# Fitting a nanobody to an Aeromicrobium DUF4232 protein

How can a binder cover nonpolar surface without stranding the charges beside it? That was the problem at this site on the DUF4232 domain-containing protein from Aeromicrobium, where strands and loops placed prolines and a leucine among acidic, basic and hydroxyl-bearing side chains. Every structure and binding effect described here was computed rather than measured.

Target sequence: MKTLPLVVAGALLLLTAGCSSHDASDPSVGSGRPSPTSTAPSSTTAPSTTGSSASATPTPTSSPSTSSAPTCTTADLRVTVRPDPNGAAAGSTFDDVLLRNTGGTTCLMTGWPGVSFVTGSQGRQVGAPAARQGTPAVVSLAPGASAEALLQVAEAGNFAPCTTTPVRGLRVYPPNQRDAVFVPLPTKACAQTSAQQLTVRPVVLRG

Starting nanobody (VHH): DVQLVESGGGLVQPGGSLRLSCAASESISIIRYLAWYRQGPGEQRELVAVIVSDGGAYYADSVKGRFTISRDNAKNMVYLLMSNLRPEDTAVYYCNRYFGSPWGQGTQVTVSS

The predicted pose of the binder on its target:
């Protein structure tokens, strides 16, 4: 019988307070309405010179390229999940949630997918939905391009209580969407919502 | 925790084929990822292949096109079919959950003339 000693390495991270001056650029909520009062002198002056304008042949100019792209919608996205090739930490595995633009136009995406374990494509949620971490940025998805979000999946054994429950896969809401995609991925999940098994980071452009 | 027991290793000539088996102590149908790893002499253990509970498979570049991972949920078995074996495939092969439970004893594969 060889008892290994439990080495509790307490890593005390002494964060030295580097005070960076925060530049608090608050977006100004400018609700200042100075009403300039008045002055309408009407003057009617009518000289028309006859200028015959030739017919407008509209010269095709380049279209304004400054139109905002629409938000990516579930109907225009293909959602898949795969193991992250760089992804394990003790007690967790990592998956990539991939969102491919299958539409014909560029769309914008920002934020986090909603991710939950579910008992089937029409099934119920089991356990807690994914907690959000990290700072989002806007992603522009050309047709055929993909975004990815890192999904951390903690081992059920890390939690007490954990009533392990079979699940058929994931329900994934693309960022800011109300329509979901079911991704088949049979596994087991903690039934208790106190067991935060899922953590998701914001979408980034897949390189 | 599920117990995984490797078998089917042996001595094989270069260009030969071998099928490894991994027997699970409980149902694998709800195990999200199952994998084969290998460790050559003096090397770190490396991922060889992953089989997903949805049936998807992923391979290390060094074995892609030569190895096939599969699962039989009814028999609680995972397989690694190795074809066109090379001397550098010589290793102890391990079946495990993807970054999971304790390692088994493994099964030795030796590719030599």
């Amino acid at each position: 019988m060889k008892t290994l000693p439990l080495v509790v390495a307490g890593a005390l991270l002494l964060l030295t307070a580097g005070c960076s001056s925060h530049d608090a650029s608050d977006p100004s909520v400018g609700s200042g309405r100075p009403s300039p009062t008045s002055t309408a002198p009407s003057s009617t002056t009518a000289p028309s010179t006859t200028g015959s304008s030739a017919s407008a042949t509209p010269t095709p100019t380049s279209s304004p390229s400054t139109s905002s792209a629409p938000t990516c919608t579930t109907a225009d996205l293909r959602v898949t999940v795969r193991p992250d090739p760089n992804g394990a930490a003790a007690g967790s595995t990592f998956d990539d949630v991939l969102l491919r633009n299958t539409g014909g136009t560029t769309c914008l995406m920002t934020g986090w997918p909603g991710v939950s374990f579910v008992t089937g494509s029409q099934g119920r949620q089991v356990g807690a939905p994914a907690a959000r971490q990290g700072t989002p940025a806007v992603v522009s998805l050309a047709p055929g391009a993909s975004a990815e979000a890192l999904l951390q999946v903690a081992e059920a054994g890390n939690f007490a209580p954990c009533t392990t429950t079979p699940v058929r896969g994931l329900r994934v809401y693309p960022p800011n969407q109300r329509d979901a995609v079911f991704v088949p991925l049979p596994t087991k999940a903690c039934a208790q919502t106190s067991a935060q098994q899922l953590t998701v980071r914001p979408v980034v452009l897949r390189g | 925790d599920v117990q995984l027991v490797e078998s089917g290793g042996g001595l094989v000539q270069p260009g030969g084929s071998l099928r490894l088996s991994c027997a699970a102590s409980e149902s694998i149908s709800i195990i999200r990822y199952l994998a084969w790893y290998r460790q050559g002499p003096g090397e770190q253990r490396e991922l060889v292949a992953v089989i997903v509970s949805d049936g998807g498979a992923y391979y290390a570049d060094s074995v892609k096109g030569r190895f096939t991972i599969s699962r039989d949920n009814a028999k609680n078995m995972v397989y690694l079919l190795m074809s066109n074996l090379r001397p550098e495939d010589t290793a102890v092969y391990y079946c495990n959950r993807y970054f999971g439970s304790p390692w088994g004893q493994g099964t030795q594969v030796t590719v030599s003339s």

Numbering is sequential along each chain and follows no antibody scheme. In the starting model, the binder's CDR1 reached target D95 and T187, CDR2 lay against target R82, P83 and P186, and CDR3 met target P83, A88 and E155. Each mutant was made from the best design so far, called the working design.

## CDR1 and CDR2 against the target's strands

Predicted binding improved after R32K and V52M. Binder K32 kept arginine's salt bridge to target D95 and its packing against L185 and T187, but gave up the T93 hydrogen bond and the V153 contact. Binder V52 had only grazed target L185, whereas the longer methionine lay against R82, P83 and L185. That added packing may explain the gain, although neither mutation was tested alone. Both entered the working design.

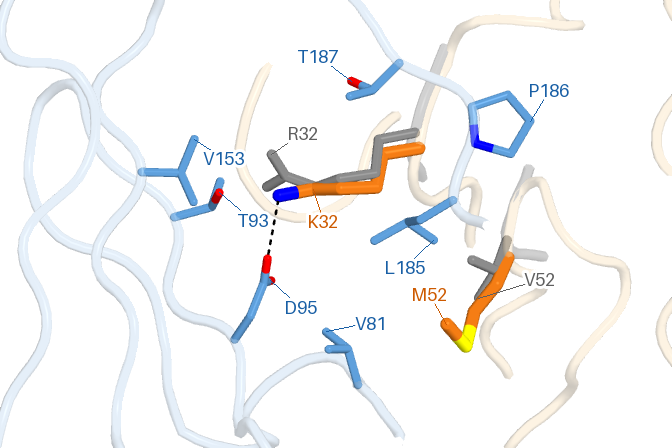
R32K and V52M, with old side chains in gray, new ones in orange, and target residues including T93, D95 and L185 in blue. Dashes in these pictures mark polar contacts in a single prediction; the description keeps to bonds found in a majority of the models.

My summary of the prediction for S53R with Y58S would be "much worse". Binder S53 had hydrogen-bonded to the backbone of target P186, and binder Y58 had rested on target R82 and P83. The mutant could not be placed reliably on the target and was dropped. Crowding by arginine and loss of the aromatic ring were both plausible causes.

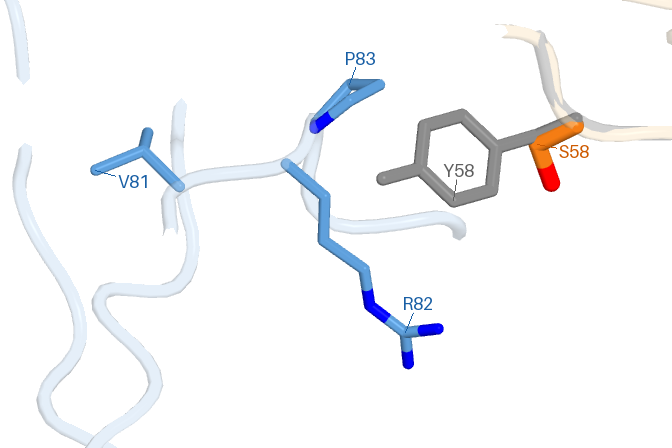
Y58S overlaid on the earlier pose, beside target V81, R82 and P83.

In models of the complex, the mutant carrying I30A and G100R bound far less favorably than the working design. Binder I30 had leaned on target T187 and K188, while binder G100 had no regular partner. No dependable binding geometry emerged. Alanine may have been too short, or replacing glycine may have strained CDR3.

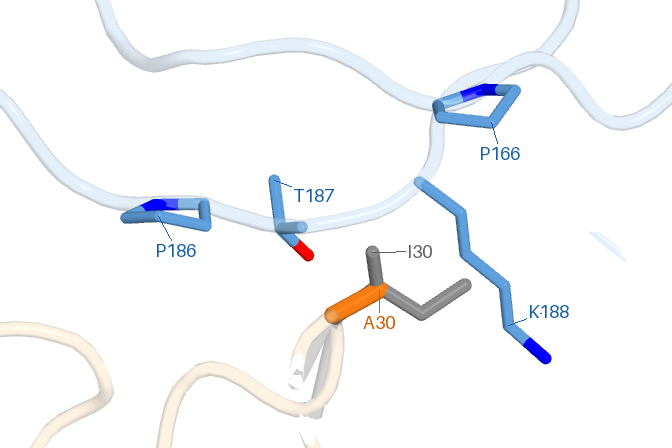
I30A overlaid on the earlier pose, near target P166, P186, T187 and K188.

After S29E and I30A, computed binding deteriorated sharply, leaving the binder's position uncertain. Binder S29 had only brushed target P186. A second loss involving alanine suggested that binder position 30 needed bulk against target T187 and K188, though the new glutamate could also have contributed.

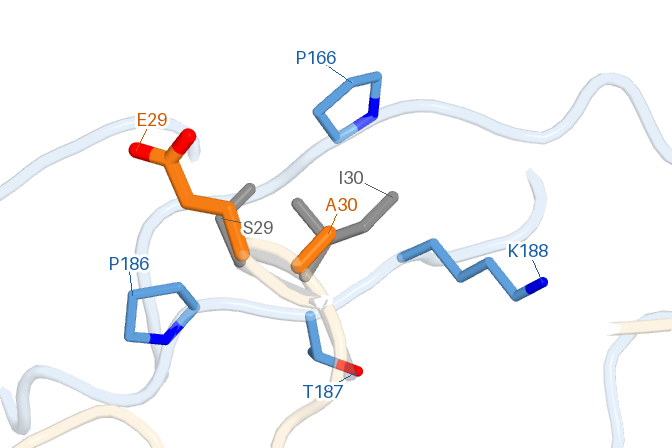
S29E and I30A on the earlier pose, with target P166, P186, T187 and K188.

## Around target P83 and the acidic residues

For Y58R with Y98F, the predicted verdict was much worse, with no trustworthy arrangement of the complex. Both binder tyrosines had touched target P83, and Y98 had also hydrogen-bonded to the backbone of target D84. Phenylalanine lacks tyrosine's hydroxyl, while arginine at 58 would bring positive charge near target R82. Either could have been responsible.

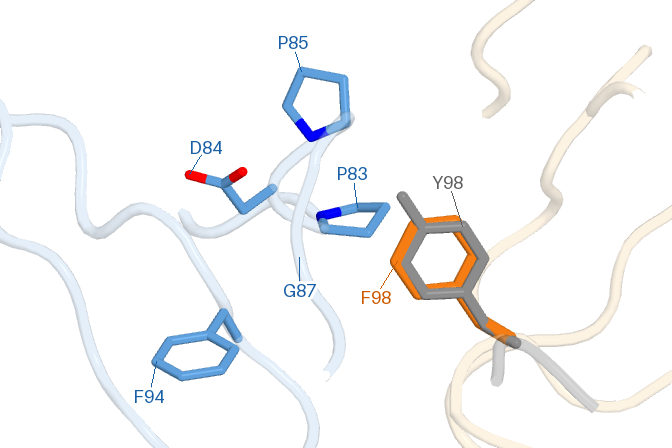
Y98F on the earlier pose, beside target P83, D84, P85 and G87.

The Y33Q mutant was modelled to bind far less favorably than the working design, and its placement was unresolved. Binder Y33 had packed against target P83 and D95 while hydrogen-bonding to D95. Glutamine can also donate a hydrogen bond, so this single mutation suggested that the ring's reach and flat surface mattered.

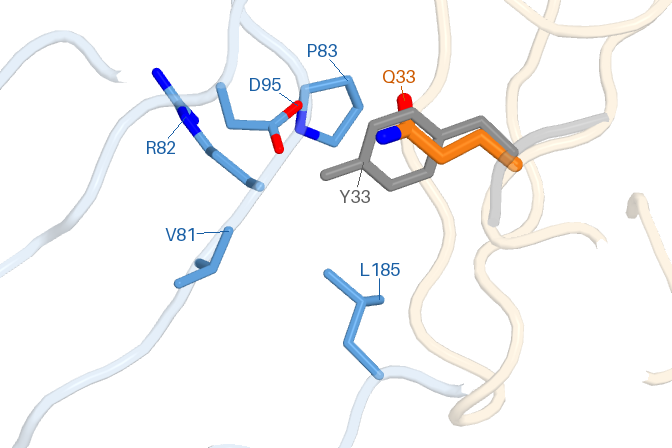
Y33Q overlaid on the earlier pose, with target P83, D95 and L185.

Predicted binding fell steeply after I30L and R97Q. Leucine preserved the nonpolar character of the binder residue facing target T187 and K188, but glutamine removed the charge that had paired binder R97 with target E155. The salt bridge seemed the likelier cause, although the mutant gave no reliable structure to inspect.

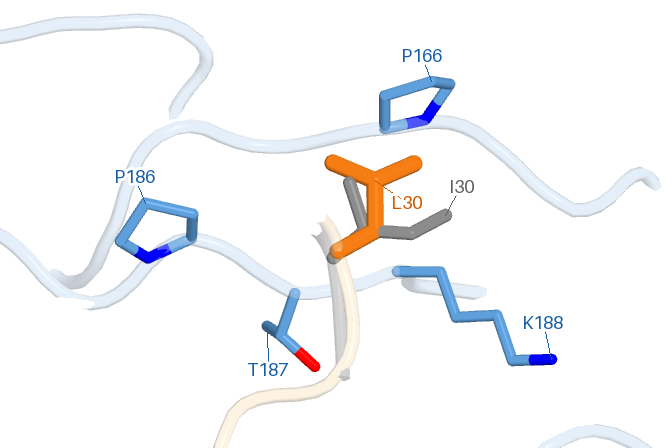
I30L on the earlier pose, near target P166, P186, T187 and K188.

I would sum up the prediction for K32S with M52I as far poorer. Serine could not replace the salt bridge from binder K32 to target D95, and branched isoleucine might not span target R82, P83 and L185 as binder M52 had. The new contacts could not be established, and the working design kept K32 and M52.

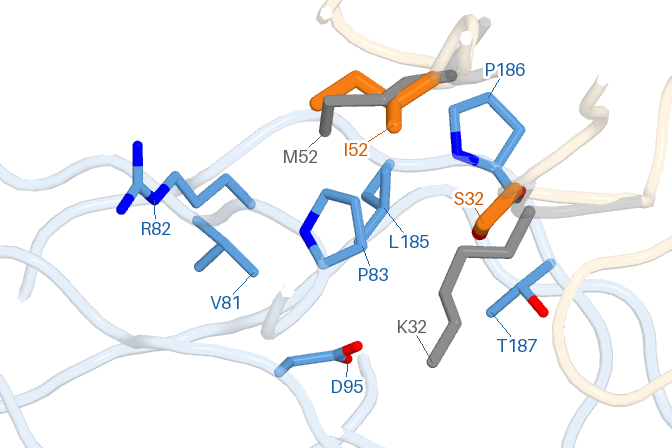
K32S and M52I on the earlier pose, with target R82, P83, D95 and L185.

With Y58H and Y98N, the modelled binder engaged the target much less favorably and found no convincing orientation. Both replacements were smaller and more polar than tyrosine. They probably covered target P83 less well, and asparagine may have fallen short of the target's D84 backbone.

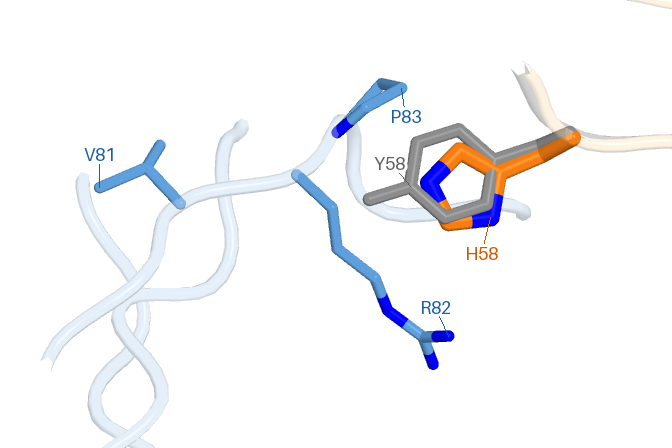
Y58H overlaid on the earlier pose, beside target V81, R82 and P83.

## The surface around target P186

After I30L and D54L, predicted binding improved greatly. Binder L30 kept the contacts with target T187 and K188 and added P166 and P186. Binder D54 had scarcely reached target P184 and P186, whereas L54 settled against both. Proline rings offer nonpolar surface and no hydrogen-bond donor for a carboxylate, so leucine plausibly suited them better.

Both mutations were carried forward, with their separate contributions unknown. Since I30L had also appeared with R97Q, this result cast further suspicion on that glutamine.

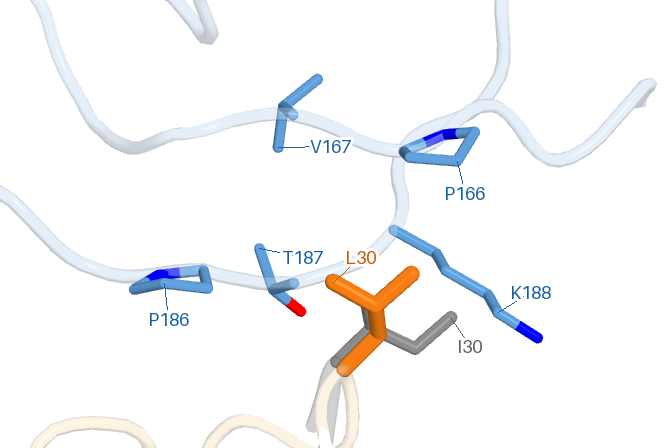
I30L among target P166, V167, P186, T187 and K188.

## CDR3 and the edges of the interface

The computed verdict on G100D was much worse than the new working design. Binder G100 had made no consistent target contact, and the mutant could not be positioned with confidence, so contacts did not explain the loss. Glycine may have allowed a backbone shape that aspartate disfavored.

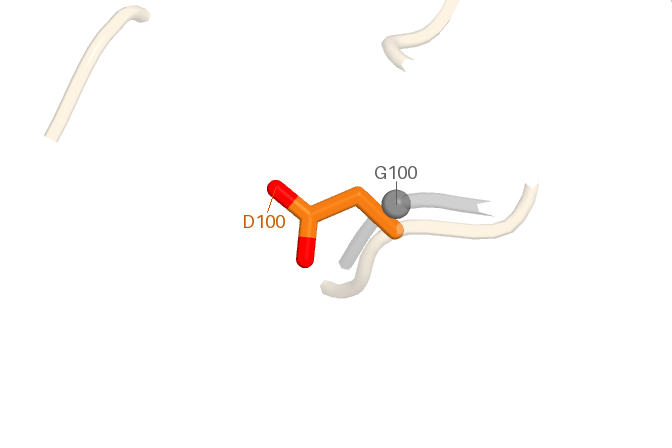
G100D on the earlier pose, with no target residue close enough to draw.

In the calculations, the mutant with Y58H and Y98S bound far less favorably, again without a well-defined complex. Histidine offered less surface to target R82 and P83, and serine was probably too short to reproduce binder Y98's contacts with target P83 and D84. The working design retained both tyrosines.

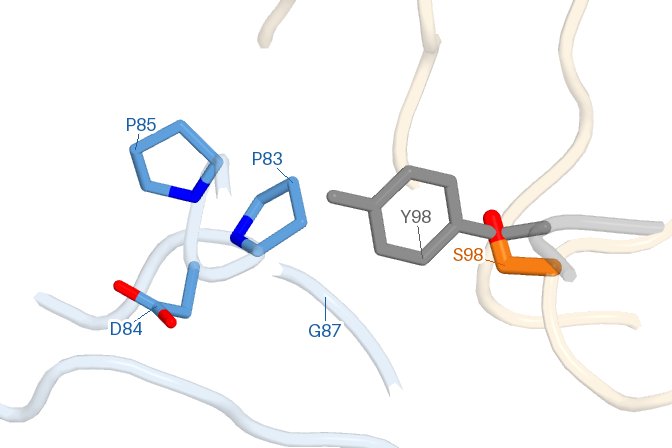
Y98S on the earlier pose, near target P83, D84, P85 and G87.

Modelled binding improved after F99I. Binder F99 had lain against target G87 and A88, while I99 met target E155 instead. Elsewhere, the backbone of binder L30 gained a hydrogen bond to target T187, and binder K32 gained packing and a hydrogen bond with target T93. The smaller, branched side chain may therefore have let CDR1 seat more closely. I99 joined the working design.

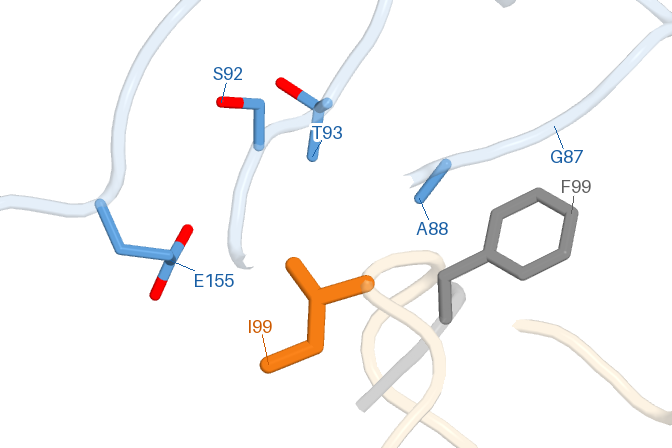
F99I with target G87, A88, S92, T93 and E155.

In a word, the prediction for S101G was neutral. Neither serine nor glycine at this binder position held a steady contact with the target, which fitted the lack of effect. The working design kept S101.

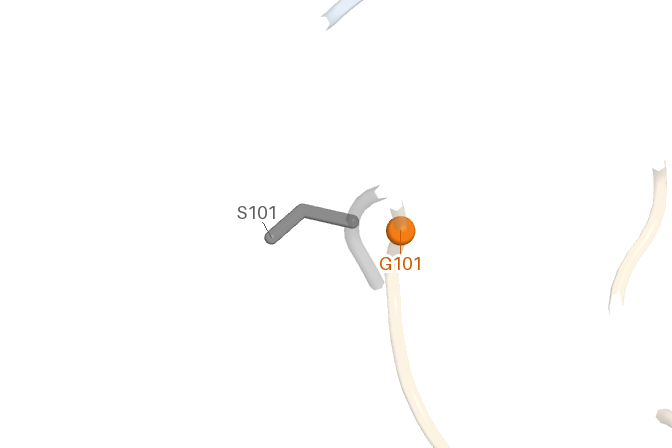
S101G, with no target residue within drawing range.

The mutant combining G56S and G100D was predicted to bind far less favorably than the working design. Binder position 56 had no lasting target contact before or after, and D100 lost glycine's faint touch on target A88. Farther away, binder Y33 lost its packing with target T93, as did binder M52 with target R82, suggesting a shifted fit. Given its earlier result, G100D was the likelier cause.

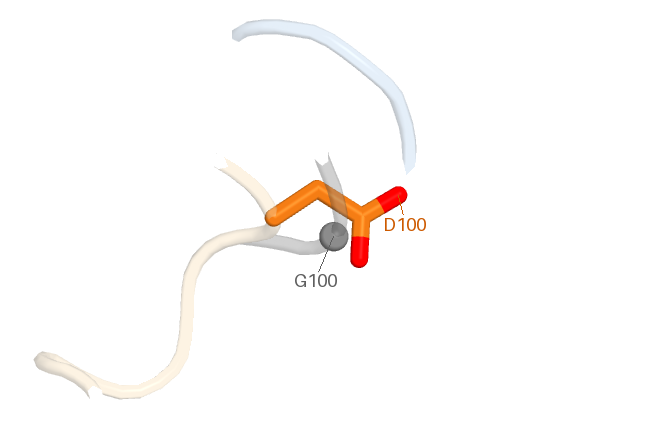
G100D, with no target residue near enough to show.

Computed binding deteriorated markedly after L54F and I99A. Binder F54 kept target P184 but exchanged P186 for L185, while binder A99 touched target T93 instead of E155. The backbone hydrogen bond from binder L30 to target T187 disappeared, along with the packing of binder K32 and Y33 against target T93. Either size change could have unseated CDR1, and neither was kept.

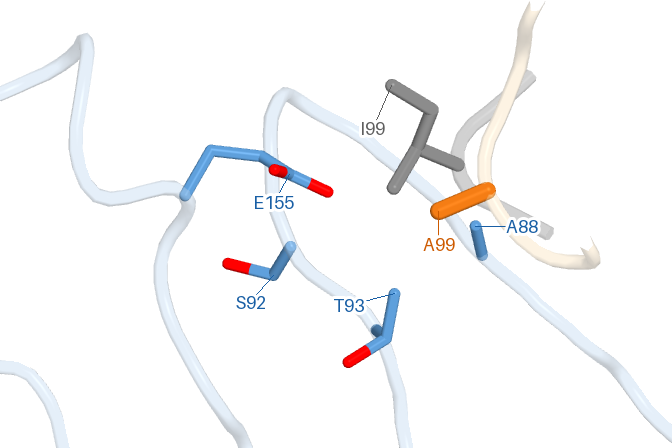
I99A beside target A88, S92, T93 and E155.

For G100D alone, now in the design containing I99, the prediction was again much worse, and no reliable complex emerged. Binder G100's glancing contact with target A88 seemed too slight to explain this. A need for glycine's flexibility or small size would fit every aspartate and arginine replacement tried there.

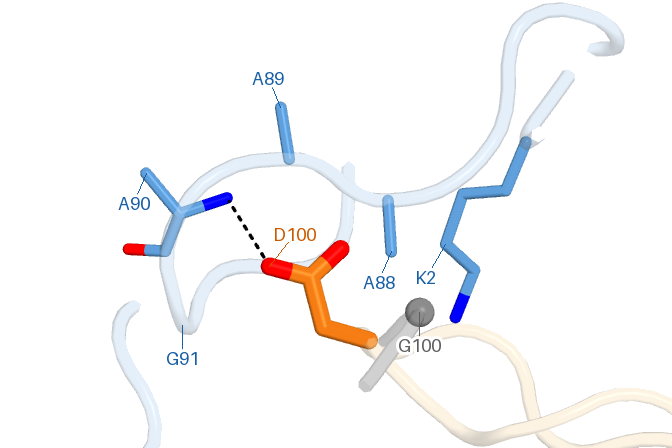
G100D with target K2, A88, A89, A90 and G91.

## What the target asked of a binder

The best design overall carried I30L, R32K, V52M, D54L and F99I. It was predicted to bind far better than the starting nanobody, with a confidently modelled interface.

Final sequence: DVQLVESGGGLVQPGGSLRLSCAASESISLIKYLAWYRQGPGEQRELVAVIMSLGGAYYADSVKGRFTISRDNAKNMVYLLMSNLRPEDTAVYYCNRYIGSPWGQGTQVTVSS

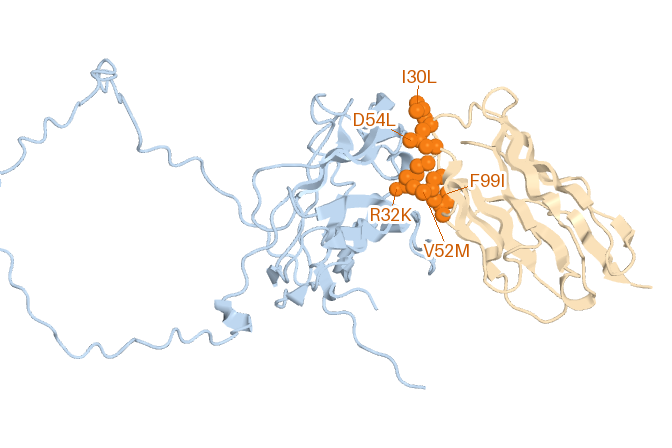
The whole final complex, with the target in pale blue, the binder in pale orange and side chains that differ from the start as orange spheres.

The predictions favored medium-sized nonpolar side chains on the binder: L30 against target P166 and P186 through K188, M52 against R82 and P83, L54 against P184 and P186, and I99 against E155. Only I99 was shown to help on its own. They also favored designs with positive partners for the target's acids, binder K32 for D95 and binder R97 for E155, and with the small binder S53 bonded to the target's P186 backbone.

Around target P83, the favored designs kept binder Y33, Y58 and Y98, with Y33 hydrogen-bonding to target D95 and Y98 to the D84 backbone. The evidence was clearest for Y33, because the others were changed only in pairs. On these predictions, a designer should avoid replacing those rings, removing the salt bridges or trimming binder positions 30 and 99 to alanine, and should leave binder G100 as glycine even though it hardly met the target.